A binder for this site must pair up exposed backbone groups and charged side chains while also covering aromatic rings and prolines, most of them on loops. The target is a YciK family oxidoreductase from Gammaproteobacteria.

Target sequence: MPTDQELRAYVPPSGLLDGRVILVTGASGGLGGALARACARLGARVALGGRNVRKLEAVYDAIVAAGGPRPSIAPLDFERADATHYDALAEAIGREFGRLDGLVHSAAIVGERAPLDHYDVPTWLKVMHVNVTAPFIVTRTLLPLLRASEDASVVFATSGVTVRRHAYWGAYAVSKSALEGLAGVLAEECEGTTAIRVNSVNPGPMRTPMRARAFPGEDPATLPMPEQVLAPFLYLLGPAGRGISGRRYDAQ

Starting minibinder: MSEEDEELYDEIYELVQQVISYAFLEDEGSSESQAKYVIKILKEIIELLRERGKDEKAERLEEVLEEYKESEGDEEVLHKIVHLMFEILEELR

Co-folded model of the target and the binder:
């Protein structure tokens, strides 16, 4: 199995993702948007998942302007979606593409930083839903399309809070650990019976609006841009990642 | 809670979010500059408390802030600061 360092040093070849259909959730966000653009640049047909249609249209336009394969916009609001929204998503991908070769879970919310005995319960429920339950429902609903692929890759974006427990990070820390658990369960169930690979990647700290809001005094120049931490994701989404499943990687 | 205390609660709560972010950073990037920012935010909370007549609360927090500075950022003192900040928030509610 490759090491973190080998994945960090990976240089994606031109056309790495030619012909692959990849859904990126949180595609309007810093990591998700950067990954969607990179996948398209490498030949993928990208479905842009997220709640903010205008921001998704901006990512769409950037991909088209760069000459990438035409993406699709897949509105998906994890806070409000019900079974009909998830079914409609799977139906749309199935109609347009017939399969799904990649699924990246990068949508998340941070919630509150507080001791657990002061943590707002409605906020807890929302964070657990957006960061864990909704990714589970999306994955479950898309499994038939992932099974239709000859080499499907599911990648969960996690966080450093899962390696070193951080007091007072509340539902965010718990949810990212739960997401690693979800990835592990799915990887084991898919092994030997499908061509679906399931892995997780901690992107590490990045220069994003979310980071700037949480750390307003931090010098953003000390942080990598999201585009600088994509190599492990691209390795796992492409053919170089064949045979790798149930693994956790750190992109920094 | 009065409207003035509600506004004070909200202002302090937002600053407390920032203190926790900087104080309990996972990134191994805990540096001298991060500790300076934590101290800066804590001073802002103390000033806000004093401006709104909460001198006893401000004094309690200042005592632990001085302990934090003297200990050069000791983690056990950070835990005291977080718990004190939430005690203060509860008292405003």
């Amino acid at each position: 199995m490759p090491t973190d360092q080998e994945l960090r040093a990976y240089v994606p070849p031109s056309g790495l993702l030619d012909g692959r259909v990849i859904l990126v959730t949180g595609a309007s966000g810093g990591l998700g948007g950067a990954l969607a653009r990179a996948c398209a640049r490498l030949g993928a047909r990208v479905a842009l998942g997220g709640r903010n249609v205008r921001k998704l249209e901006a990512v769409y336009d950037a991909i088209v302007a760069a000459g990438g394969p035409r993406p699709s916009i897949a509105p998906l609001d994890f806070e409000r979606a019900d079974a009909t929204h998830y079914d409609a998503l799977a139906e749309a991908i199935g109609r347009e593409f017939g399969r799904l070769d990649g699924l990246v879970h990068s949508a998340a919310i941070v919630g509150e930083r507080a001791p657990l005995d002061h943590y707002d319960v409605p906020t807890w429920l929302k964070v657990m839903h957006v960061n864990v339950t909704a990714p589970f429902i999306v994955t479950r609903t898309l499994l038939p399309l992932l099974r239709a692929s000859e080499d499907a890759s599911v990648v969960f974006a996690t966080s450093g809070v899962t390696v070193r427990r951080h007091a007072y990070w509340g539902a965010y820390a718990v949810s990212k650990s739960a997401l690693e658990g979800l990835a592990g369960v799915l990887a084991e169930e898919c092994e030997g019976t499908t061509a679906i690979r399931v892995n997780s990647v901690n992107p590490g700290p990045m220069r994003t609006p979310m980071r700037a809001r949480a750390f307003p005094g931090e010098d953003p120049a000390t942080l990598p841009m999201p585009e600088q931490v994509l190599a492990p994701f691209l390795y796992l989404l492409g053919p170089a990642g064949r045979g790798i499943s149930g693994r956790r990687y750190d992109a920094q | 809670m009065s409207e003035e205390d509600e506004e004070l609660y909200d202002e302090i709560y937002e600053l407390v979010q920032q203190v926790i972010s900087y104080a309990f950073l996972e990134d191994e990037g805990s540096s001298e500059s991060q500790a300076k920012y934590v101290i800066k935010i804590l001073k802002e909370i103390i000033e806000l408390l004093r401006e709104r007549g909460k001198d006893e609360k401000a004094e309690r927090l200042e005592e632990v802030l001085e302990e934090y500075k003297e200990s050069e950022g000791d983690e056990e003192v950070l835990h005291k600061i977080v718990h004190l900040m939430f005690e203060i928030l509860e008292e405003l509610r």

All structures and binding effects here are computed, and would need experiments to confirm them. The binder has 93 residues, and every target residue discussed is numbered above 100. Initially, binder helix 1 lies against E112, R113 and the stretch from A214 to E218, the following loop reaches G160 and R211, and helix 4 covers P115 and Y168. Each mutant is built on the best design so far, the incumbent, and compared with it.

I20P+Y22F+Y37Q is predicted to impair binding. F22 still touches F215 but lacks the hydroxyl that hydrogen bonds to the target backbone, and Q37 in helix 2 gives up the bond to G217. P20 stays against R113 and Y168, though proline may strain helix 1. Any of these could contribute.

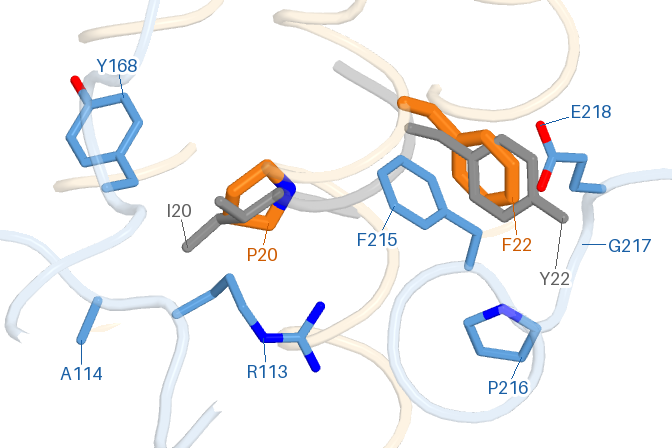
Y22F and I20P near R113, Y168 and F215 to E218, with old side chains gray, new ones orange and target residues blue. Each close-up shows one of several predicted models, with close polar atoms joined by dashes; the discussion ignores those that don't recur across predictions.

L25G+E26P comes out ahead in the prediction and becomes the incumbent. In the binder loop, G25 relinquishes leucine's contact with F215, while P26 keeps G160 and exchanges R164 and H166 for V161 and W169. A flexible glycine beside a rigid proline may help the loop settle against this less polar patch.

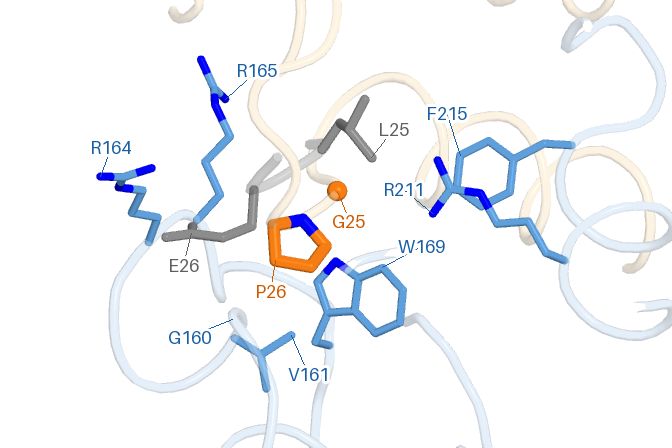
E26P and L25G beside target G160, V161, R164, W169 and F215.

With Y37D+F86Y, predicted affinity is about unchanged, so the incumbent stays. D37 loses hold of G217, whereas Y86 in helix 4 retains the ring's contacts with A114, P115 and H118 and adds a hydrogen bond to the R113 backbone. Loss and gain may cancel, or both may be small.

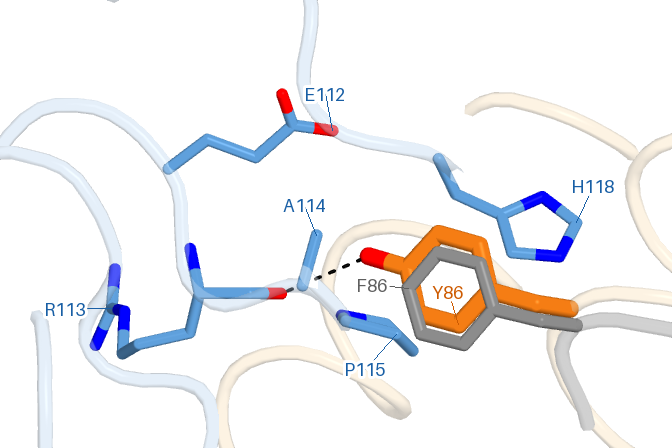
F86Y with target R113, A114, P115 and H118.

The modelled interaction gets weaker with Y13L+P26E. Y13 in helix 1 lies against E112 and hydrogen bonds to it, but leucine makes no lasting contact. E26 bonds to S159 and the G160 backbone yet leaves W169, and binder D27 now sits near the similarly charged E218. New hydrogen bonds evidently need not bring a net gain.

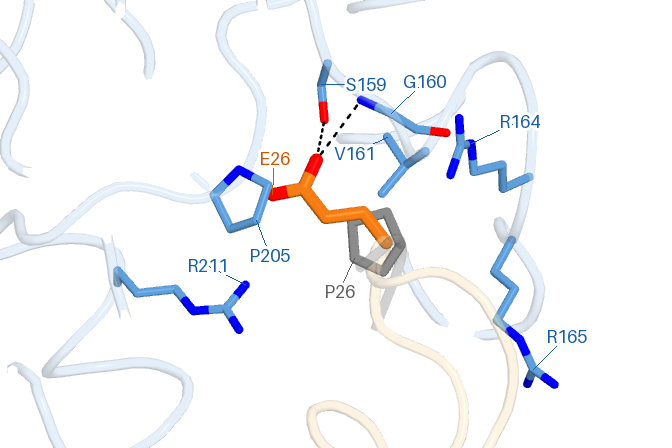
P26E near target S159, G160 and V161.

Y13F+Q17E+L78A is predicted to improve binding, and all three substitutions are carried forward. E17 in helix 1 keeps glutamine's bond to the R113 backbone and forms a salt bridge with its side chain, a plausible source of the gain. F13 still rests on E112 without a hydroxyl. Neither leucine nor alanine at 78, in helix 4, steadily engages the target.

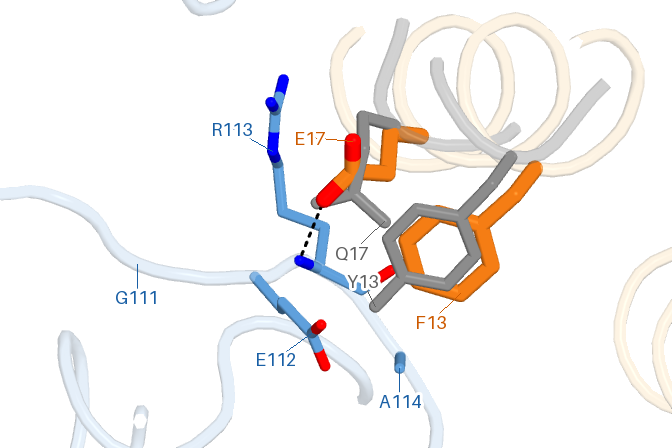
Q17E and Y13F beside target E112 and R113.

Predicted affinity is lower for E17D+Y22F+F86M. The shorter D17 preserves the salt bridge, so the contacts point elsewhere: F22 cannot bond to the E218 backbone, M86 loses A114, and binder E90 slips off H118. A new bond from binder Y37 to the D219 backbone apparently does not compensate.

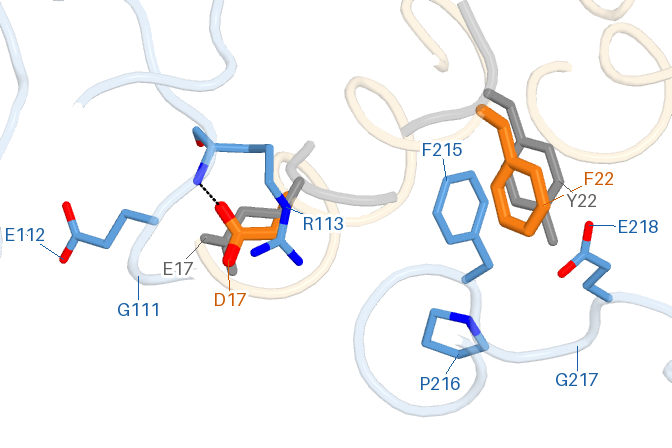
Y22F and E17D with target R113, F215 and E218.

E17N+Y22N+Y37L comes out behind in the prediction. Neutral N17 hydrogen bonds to R113 but cannot form a salt bridge. N22 only grazes F215, and L37 touches G217 without bonding to it. Charge pairing and backbone recognition are lost together, so their costs cannot be separated.

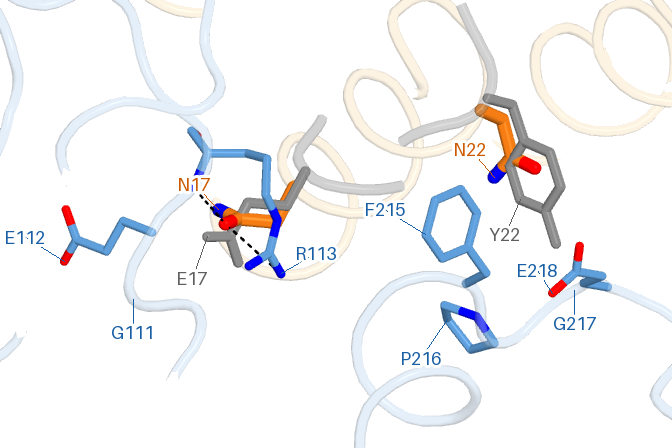
E17N and Y22N near target R113 and F215 to E218.

With Q18Y+E28P+Y37R the modelled interaction gets stronger, and this mutant takes over as incumbent. Y18 in helix 1 meets P216 as glutamine does, but aromatic faces generally suit proline rings. R37 keeps the G217 backbone bond and may favor the acidic neighbors E218 and D219. P28 has no persistent target contact, though it could stiffen the binder loop. Binder Y22 also gains a bond to the P216 backbone.

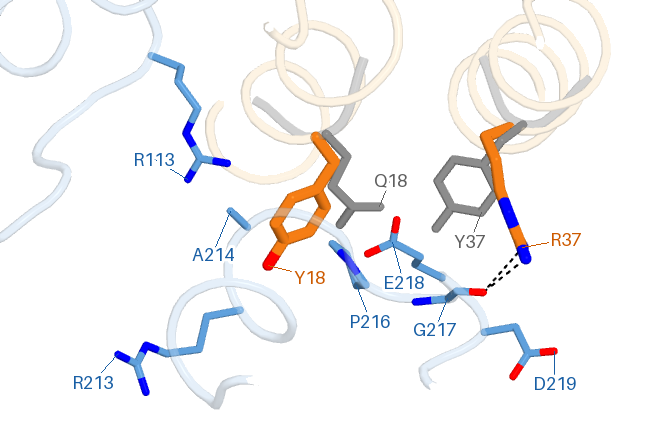
Y37R and Q18Y alongside target P216, G217, E218 and D219.

E17N+Y22A+E90Q is predicted to be harmful. The salt bridge to R113 disappears again, and A22 supplies neither tyrosine's contact with F215 nor its backbone bonds. Q90 in helix 4 retains only a glancing contact with H118.

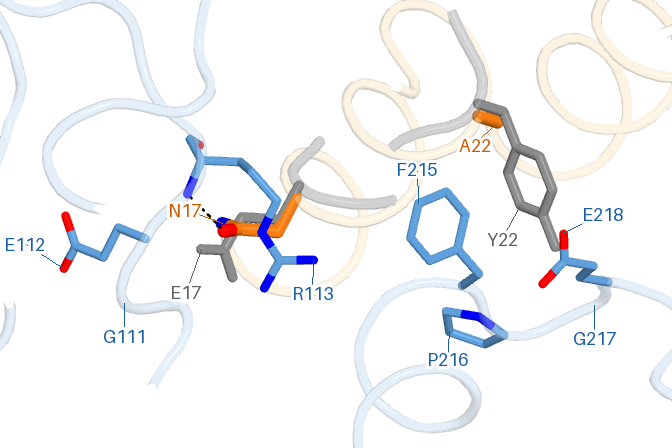
E17N and Y22A with target R113, F215, P216 and E218.

Predicted affinity is far lower for I20Q+G25R+E90A. Polar Q20 scarcely reaches R113 and Y168, against which isoleucine fits, and A90 largely leaves H118. R25 bonds to R165 through its own backbone but puts bulk into the loop. The binder shifts as a whole, losing the contact of F13 with E112 and the hydrogen bonds from E17 and S21 to R113. This wider disruption may explain the size of the drop.

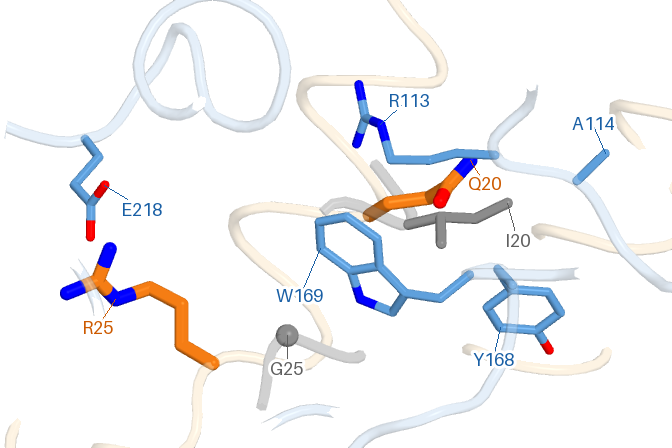
I20Q and G25R among target R113, Y168 and W169.

K69I+E90Q is predicted to be harmless, but offers no gain and is not kept. Position 69 in helix 3 has no stable target contact either way, and here Q90 rests on H118 as glutamate does. The charge at 90 thus seems dispensable, suggesting that E17N+Y22A+E90Q suffers mainly from its other substitutions.

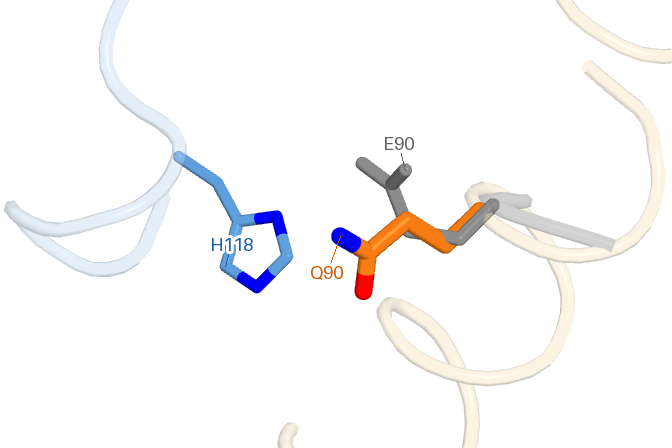
E90Q beside target H118.

V64L+E76G+M85Q comes out about level in the prediction, leaving the incumbent in place. These positions in helices 3 and 4 make no sustained contact with the target before or after, which fits the result.

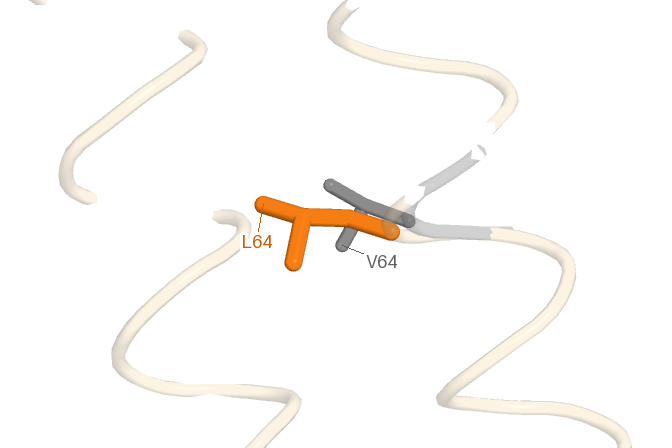
V64L, with no target residue close enough to draw.

The modelled interaction gets much weaker with S21D+H79V. S21 in helix 1 hydrogen bonds to R113 and the A214 backbone. Aspartate gains a salt bridge to R113 but loses the A214 bond, and burying its charge beside W169 and F215 is probably costly. In helix 4, V79 forfeits histidine's hydrogen bond and most of its contact with Y168. Either substitution could dominate.

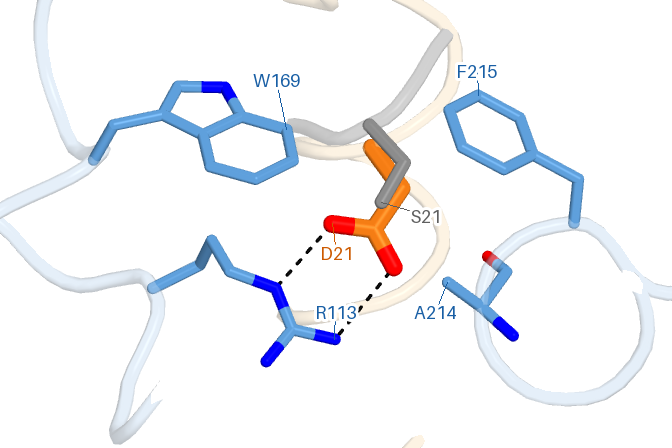
S21D among target R113, W169, A214 and F215.

V19T+S31P+Q34E leaves predicted binding much the same and is not adopted. Positions 19 in helix 1 and 31 in helix 2 remain without a regular target partner. E34 just brushes R165, while binder E75 loses its salt bridge to that arginine, so that pairing may contribute little.

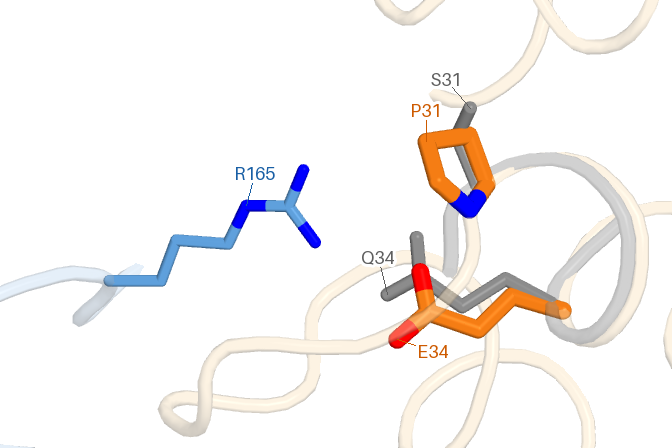
Q34E and S31P with target R165.

The best design overall is therefore the incumbent established by Q18Y+E28P+Y37R, which also carries L25G+E26P and Y13F+Q17E+L78A. Its predicted affinity is far higher than that of the start, and its interface is modelled with confidence.

Final sequence: MSEEDEELYDEIFELVEYVISYAFGPDPGSSESQAKRVIKILKEIIELLRERGKDEKAERLEEVLEEYKESEGDEEVAHKIVHLMFEILEELR

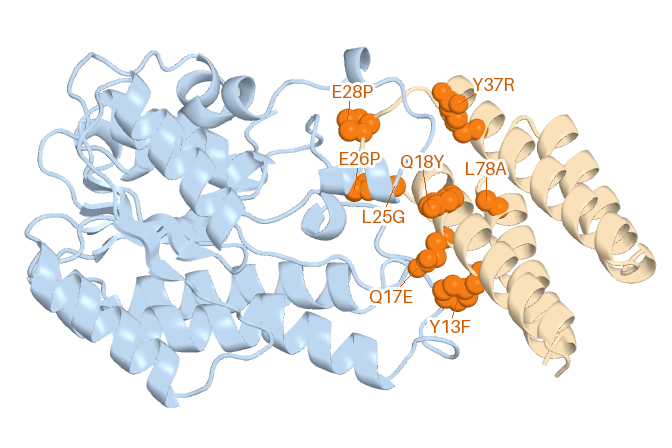
The whole final complex, with the target pale blue, the binder pale orange and side chains that differ from the start as orange spheres.

Because every mutant combines substitutions, preferences at single positions remain inferences. Around target E112 and R113, the predictions favor an aromatic ring at binder position 13, glutamate at 17, hydrophobic isoleucine at 20 and a small, neutral serine at 21. Along F215 to E218, they favor tyrosine at 18, both ring and hydroxyl at 22, and a long hydrogen bond donor such as arginine at 37. In the binder loop they favor G25 and P26, with D27 retained opposite R211. Helix 4 covers Y168, P115 and H118 with H79, an aromatic residue at 86, and the untested V82 and H83.

The predictions disfavor combinations that strip the hydroxyl or ring from 22, neutralize 17, or put leucine at 13 or proline at 20. The largest predicted losses accompany a polar 20 with a bulky 25, and a charged 21 with the loss of histidine at 79.